Side-chain recognition between a minibinder and formylmethanofuran dehydrogenase

A protein surface that mixes hydrocarbon side chains, charged groups and exposed loop backbone poses a problem of balance. A partner gains by covering the nonpolar parts, but must compensate any polar group from which it strips water. The site considered here, on a bacterial formylmethanofuran dehydrogenase or one domain of it, is a surface of this kind, and its partner is a helical minibinder of 79 residues.

Target sequence: MAENNKSILNFNELLDESVKIHRHLCPGQVLGVRLSILGLKMIGIEDPRGKNRKDFIVFVEIDRCATDAIQSVTGCSLGKRSLKFLDYGKMAATFLNQKTKKAVRILVKEESKNKAKNYFPEIENKYECQLEAYKIMPDEELFQWEEVRVDVPEEDMPGRPIRRIQCEKCGEHVQDKRDVEIDGKLFCKACAGKGYYSREARKPGSS

Starting binder sequence: SRRSAFERLASYELRRLARGANFANEAMREALHEYVRSVRAIREEDLPNADRFRAELAQRVRERFAEARRRYEEKVKAQ

A model of the two together, with the target as the first chain:
């Protein structure tokens, strides 16, 4: 791939910053940094944590260490609503430029693991070998990508909540259309049967 | 084997060369990848001259690194 965009990114600085946040250096950190550099270039973002910090959104499909690296490099986060997590279990991320609407989905090729030994056959530890090899492998060997269309609902955009309601069962408040309507009534997802926890039964004899 | 010894020495040298790379720079990564491909492509008849072969490959990487750095510095000045 020809280098069509200016790049001021320094890989070692980005990796070091990401490792400080993640508190662990792993092959996934290297992949996440490499993936982010590629994705930002492909959508034309040169200064993701400065001038362009509000110009793009990143979607991640897995909650593993590569995602921490993506967050670190891009400056996107859940609280800024610029990082979206969609729990598909795939080592992939999509970069959406909000001004141009260009979006590119990048997937990590699993077979790249098997090619690490071709770069550093003297490194016996597979983990260490992958870590070093991922630094130098071509983008086409590590990743596959495609231009995609991503429509972001208004309630998912950065900014103030667009709607607040109170759950008719538990009384808890729900923002940004995350409520569920059943028979004309509004409930939170937990009360509508989509909760992630169960309430504990009260033990006999407790006050 | 003579080929295994060559590959081991080439791998060690690749790690040393990689210390000088910015891995965000595609041209630097490509230079290292070309080194790997050239090492794998060495013929049995060339193995007696393996040291010279590796030295030539390493020099090509250093030259490509220097060119990549010049291009990067020109891009920065143009900003």
């Amino acid at each position: 791939m020809a280098e069509n965009n200016k790049s001021i990114l320094n890989f070692n600085e980005l990796l070091d910053e990401s490792v400080k946040i993640h508190r662990h250096l792993c092959p996934g950190q290297v992949l996440g940094v490499r993936l982010s550099i590629l994705g930002l270039k492909m959508i034309g973002i040169e200064d993701p944590r400065g001038k362009n910090r509000k110009d793009f959104i990143v979607f991640v499909e897995i909650d593993r260490c590569a995602t921490d690296a993506i967050q670190s490099v891009t400056g996107c986060s859940l609280g800024k609503r610029s990082l979206k997590f969609l729990d598909y279990g795939k080592m992939a991320a999509t970069f959406l430029n909000q001004k141009t609407k260009k979006a590119v989905r990048i997937l990590v090729k699993e077979e790249s693991k098997n090619k690490a030994k071709n770069y550093f056959p003297e490194i016996e530890n597979k983990y260490e070998c992958q870590l070093e090899a991922y630094k130098i492998m071509p983008d086409e060997e590590l990743f596959q990508w495609e231009e995609v269309r991503v429509d972001v609902p208004e309630e998912d955009m950065p900014g103030r909540p667009i709607r607040r309601i109170q759950c008719e069962k538990c009384g808890e408040h729900v923002q940004d259309k995350r409520d569920v309507e059943i028979d004309g009534k509004l409930f939170c997802k937990a009360c509508a049967g989509k909760g992630y926890y169960s309430r504990e039964a009260r033990k006999p004899g407790s006050s | 084997s003579r080929r295994s010894a060559f590959e081991r020495l080439a791998s060690y040298e690749l790690r040393r060369l990689a210390r000088g790379a910015n891995f965000a720079n595609e041209a630097m990564r490509e230079a290292l990848h070309e080194y790997v491909r050239s090492v794998r492509a060495i013929r049995e008849e060339d193995l007696p001259n393996a040291d010279r072969f590796r030295a030539e490959l390493a020099q090509r990487v250093r030259e490509r690194f220097a060119e990549a750095r010049r291009r990067y510095e020109e891009k920065v000045k143009a900003q």

All structures and changes in binding described here come from computation, and none from measurement. The starting design, which has no reliably predicted position on the target, serves as the first lead. Each step makes one mutation in the current lead and is judged against it.

Step 1. With A24Q, in the loop between the binder's first and second helices, computed binding goes down. A methyl group gives way to a longer, polar amide. Neither design can be placed on the target with confidence, so no contact explains the difference, and the starting design remains the current lead.

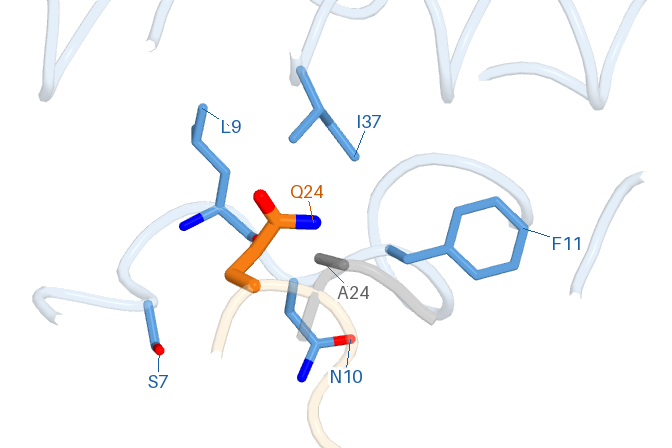
A24Q with target Leu9, Phe11 and Ile37; in the close-ups the old side chain is gray, the new one orange and the target's residues blue. Each close-up shows one of several predicted models, with close polar atoms joined by dashes; the text counts only contacts that most of the models share.

Step 2. K75Y, in the binder's third helix, increases predicted affinity. The complex now has a defined arrangement, in which Tyr75 lies against target Lys6 and hydrogen-bonds to that residue's backbone and to target Glu46. Tyrosine plausibly suits the spot because it combines a ring that can cover a lysine's methylene groups with a hydroxyl that can both donate and accept. The mutation is carried forward.

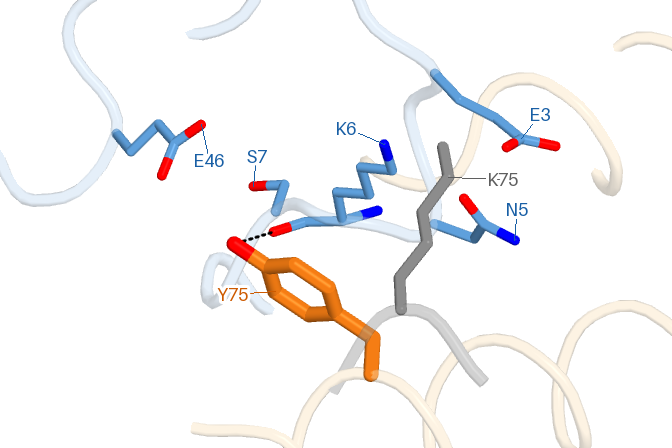
K75Y with target Asn5, Lys6, Ser7 and Glu46.

Step 3. S11T, in the first helix, makes predicted binding much weaker. Binder Ser11 rests against target Pro121 and hydrogen-bonds to Glu122, whereas the threonine variant has no dependable placement. Threonine keeps the hydroxyl, so the likely difficulty is its added methyl group, which may crowd the target loop or turn the hydroxyl away from its partner.

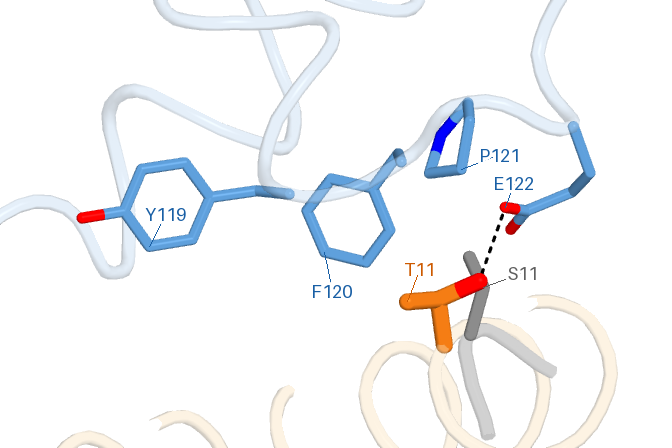
S11T beside target Tyr119, Phe120, Pro121 and Glu122.

Step 4. S11W, at the same position, is computed to be strongly unfavorable. The serine's fit against target Pro121 and Glu122 gives way to an uncertain complex. Tryptophan can also donate a hydrogen bond, but its donor sits in a large, rigid ring system for which there is probably no room so close to the loop.

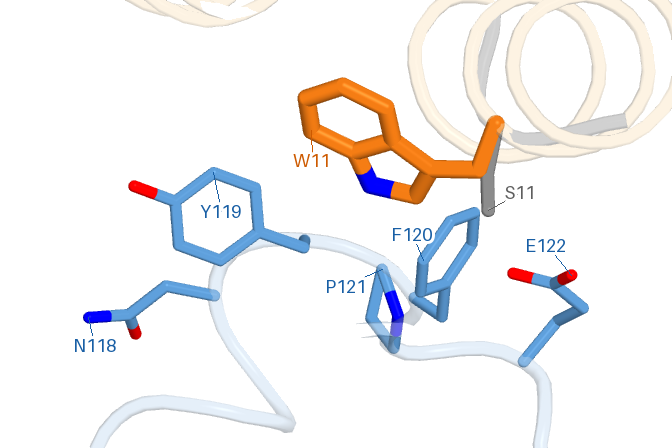
S11W laid onto the earlier design's pose, with target Asn118 through Glu122.

Step 5. The S11Y variant is a far poorer predicted binder, and its position on the target is unresolved. Tyrosine carries its hydroxyl much farther from the backbone than the serine that reaches target Glu122. Threonine, tryptophan and tyrosine all exceed serine in size, which suggests that hydrogen-bonding ability cannot make up for bulk here. Ser11 stays.

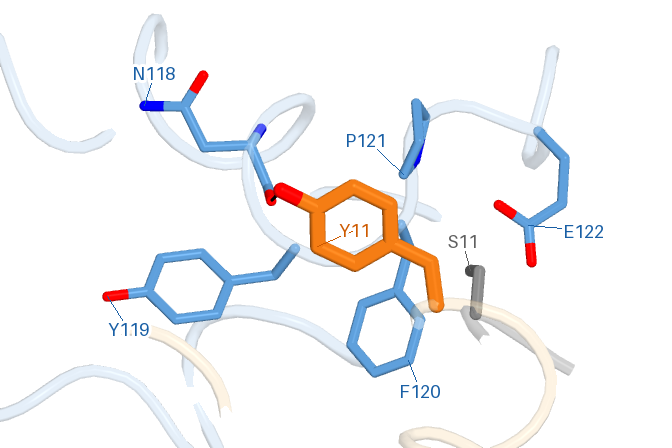
S11Y with the target segment from Asn118 to Glu122.

Step 6. A24Q, now made in the lead that carries Tyr75, sharply decreases predicted affinity. In this lead, binder Ala24 nestles among target Leu9, Phe11 and Ile37. The glutamine variant yields no trustworthy arrangement, and a reasonable inference is that its amide is too large and too polar for this nonpolar cluster.

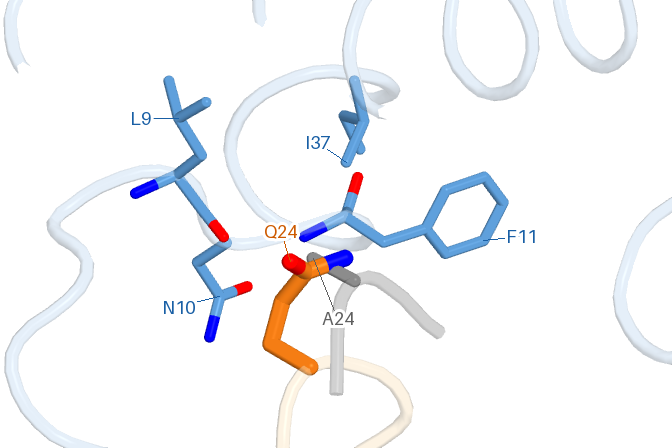
A24Q with target Leu9, Asn10, Phe11 and Ile37.

Step 7. Computed binding goes down steeply with L14M, in the first helix. Binder Leu14 covers target Phe120 and Ile136, while the contacts of methionine cannot be assigned. Both side chains are hydrophobic and similar in volume, so the difference may lie in shape: methionine is unbranched and has more flexibility to lose on burial.

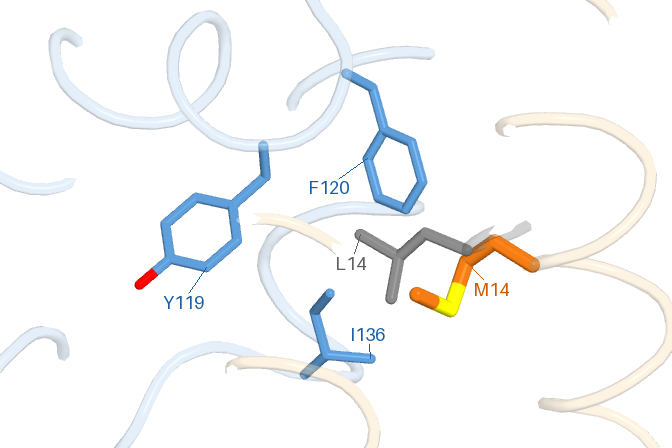
L14M with target Tyr119, Phe120 and Ile136.

Step 8. L32R, in the second helix, is computed to be highly unfavorable. Binder Leu32 makes a nonpolar contact with target Ile136, and with arginine there the binder has no settled location. Holding a guanidinium group against isoleucine would cost hydration without supplying a countercharge. The mutation might also disturb the packing of the binder's own helices.

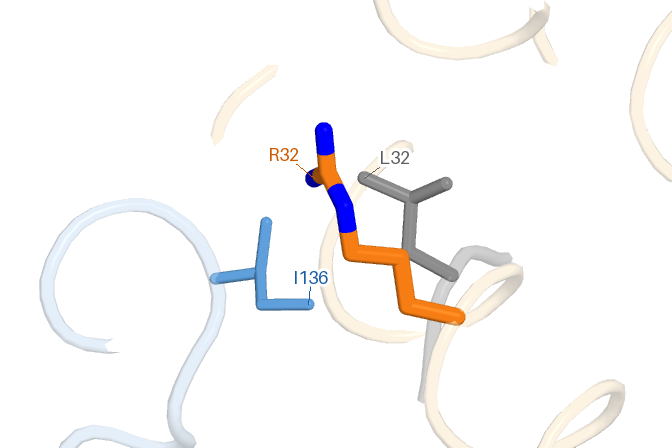
L32R superimposed on the earlier design's pose, with target Ile136.

Step 9. Predicted binding is much weaker with A24E, in the binder's loop. The alanine's contacts with target Leu9, Phe11 and Ile37 have no reliable counterpart in the variant. Target Lys41 is nearby, but any attraction to it is apparently too small to pay for pushing a larger, charged side chain among hydrocarbons.

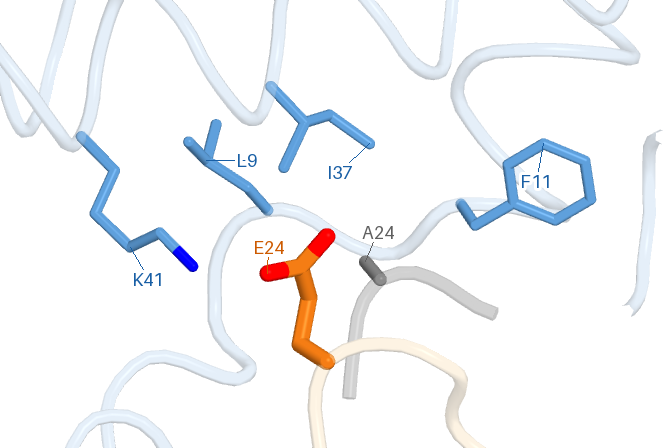
A24E with target Leu9, Phe11, Ile37 and Lys41.

Step 10. L14F, in the first helix, gives a much poorer predicted binder. An aromatic ring could in principle pair with target Phe120, yet the leucine's seat on Phe120 and Ile136 is replaced by no well-defined interface. Taken with the methionine result, this suggests that the patch selects for leucine's shape as well as its hydrophobicity.

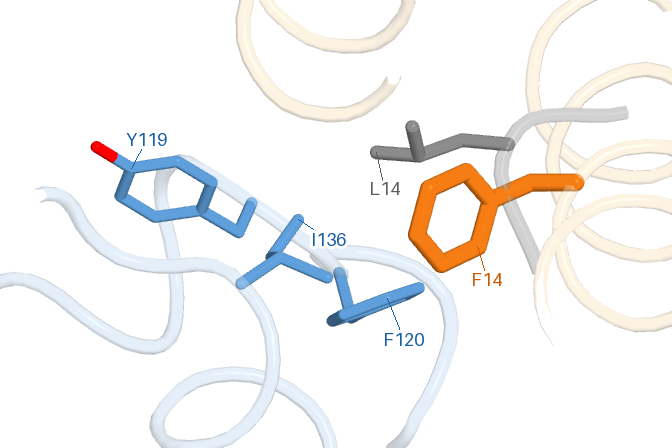
L14F beside target Tyr119, Phe120 and Ile136.

Step 11. Predicted affinity decreases greatly with E26I, near the start of the second helix. Binder Glu26 forms a salt bridge with target Lys41 and touches Asn4. Isoleucine cannot form that ion pair, and its variant cannot be positioned with any assurance. Loss of the complementary charge is the simplest reading.

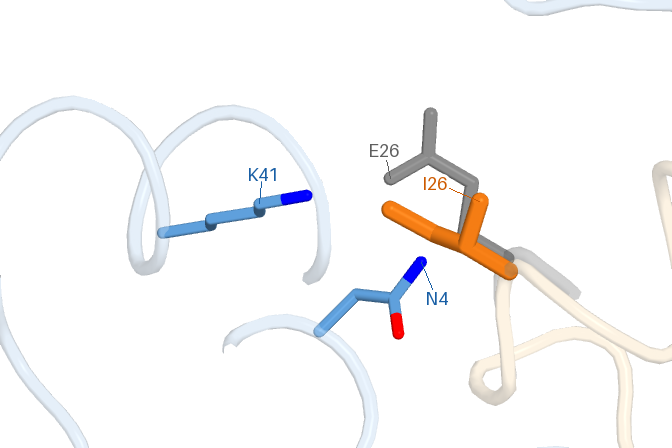
E26I with target Asn4 and Lys41.

Step 12. Y75L, in the third helix, sends computed binding far down. Leucine has no hydroxyl to reproduce the tyrosine's hydrogen bonds to target Glu46 and the Lys6 backbone, and the complex becomes ill-defined, as it is with lysine at this position. The ring, the hydroxyl or both may matter, since the mutation removes them together. Tyr75 is retained.

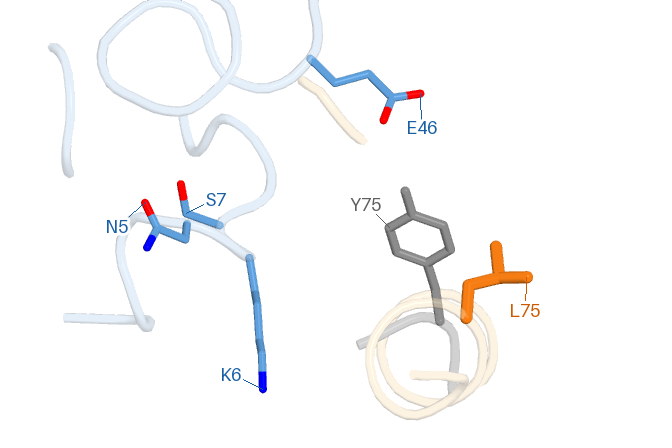
Y75L beside target Asn5, Lys6, Ser7 and Glu46.

Step 13. N22Q, in the binder's loop, is computed to be very unfavorable. Binder Asn22 hydrogen-bonds to the backbone of target Leu9 and Phe11 and leans on Asn10. Glutamine offers the same amide one methylene farther out, but no credible arrangement emerges for it. Backbone partners have little freedom to adjust, so these bonds probably depend on asparagine's exact reach.

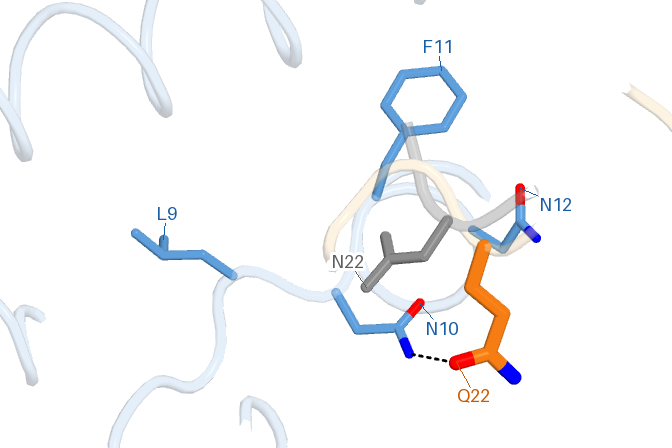
N22Q with target Leu9, Asn10, Phe11 and Asn12.

Step 14. With A24N, in the same loop, predicted binding is far weaker. The alanine's fit against target Leu9, Phe11 and Ile37 again gives way to an undetermined placement. Asparagine, glutamine and glutamate are all both larger and more polar than alanine, so size and polarity cannot be separated as causes. The current lead still differs from the start only by K75Y.

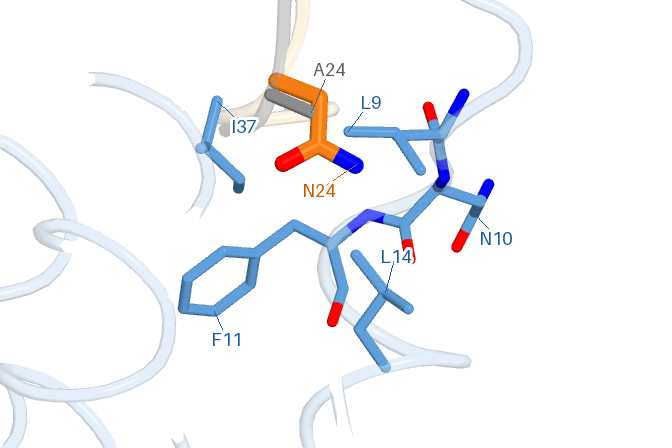
A24N laid onto the earlier design's pose, with target Leu9, Phe11, Leu14 and Ile37.

Step 15. With Y72D, in the third helix, predicted affinity increases greatly. Binder Tyr72 only grazes target Asn5, Ser7 and Ile8. The shorter Asp72 sits against Ile8, and binder Val76 comes into contact with Ile8 as well. Removing a bulky ring may let the helix settle closer to this target loop. The aspartate forms no salt bridge with the target, so the contacts leave any role for its charge unexplained. This variant becomes the current lead.

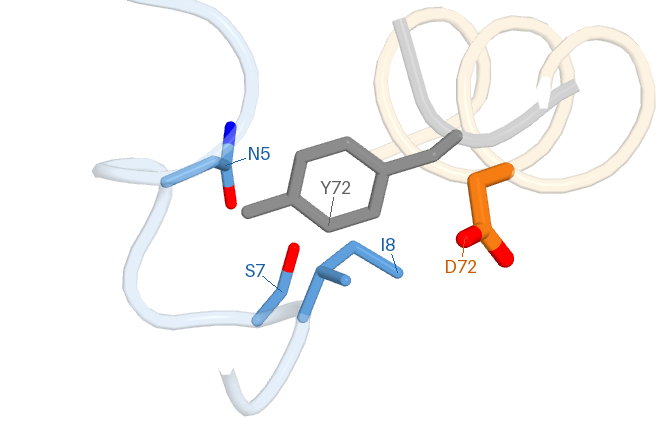
Y72D with target Asn5, Ser7 and Ile8.

Step 16. R29M, in the second helix, makes predicted binding stronger. Binder Arg29 touches target Ile136 and forms a salt bridge with Asp139, but it also presses against the like charge of target Arg34. Met29 keeps only the Ile136 contact, which suggests that relief from repulsion outweighs the lost ion pair. Elsewhere, binder Ser11 gains a hydrogen bond to the backbone of target Tyr119, and binder Glu26 now lies against target Lys41. Binder Leu32 and Val76 lose touch with target Ile136 and Ile8, respectively. The mutation is kept.

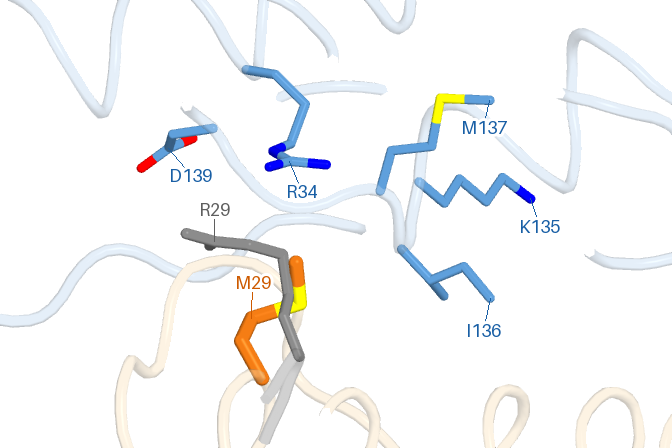
R29M with target Arg34, Ile136 and Asp139.

The best design of the series combines K75Y, Y72D and R29M. It is a far better predicted binder than the starting design, and its interface is modelled with confidence.

Final binder sequence: SRRSAFERLASYELRRLARGANFANEAMMEALHEYVRSVRAIREEDLPNADRFRAELAQRVRERFAEARRRDEEYVKAQ

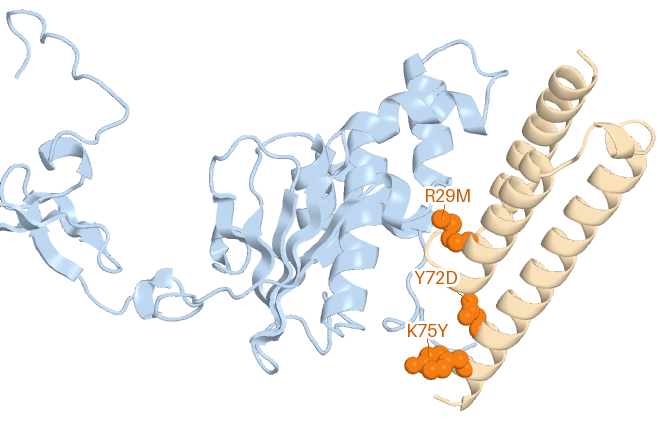
The whole final complex, with the target pale blue, the binder pale orange and the side chains that differ from the start as orange spheres.

The predictions favor a binder that covers two nonpolar areas of the target with closely fitted side chains. At target Leu9 and Phe11, they favor a small Ala24 in the binder's loop, with Asn22 bonding to the target backbone. At target Phe120 and Ile136, they favor the branched binder Leu14, with an uncharged Met29 also meeting Ile136. Binder Phe23 spans both areas, and binder His33 hydrogen-bonds to the Ile136 backbone. Binder Arg8, Tyr12, Arg15 and Val36 line the target stretch from Tyr119 to Ile123, although they, like Phe23 and His33, are untested by mutation.

Around these areas, the predictions favor a compact hydroxyl at binder position 11 for target Glu122 and the Tyr119 backbone, and a carboxylate at position 26 for target Lys41. On the third helix they favor the short Asp72 and the aromatic Tyr75. Both rest on target Ile8 in the final model, so the tyrosine's earlier hydrogen bonds may not be essential. The features to avoid, by the same predictions, are extra bulk at binder positions 11 and 72, a longer amide at 22, larger polar groups at 24, and positive charge at 29 or 32. Even chemically conservative exchanges at positions 11, 14 and 22 carry a large computed cost.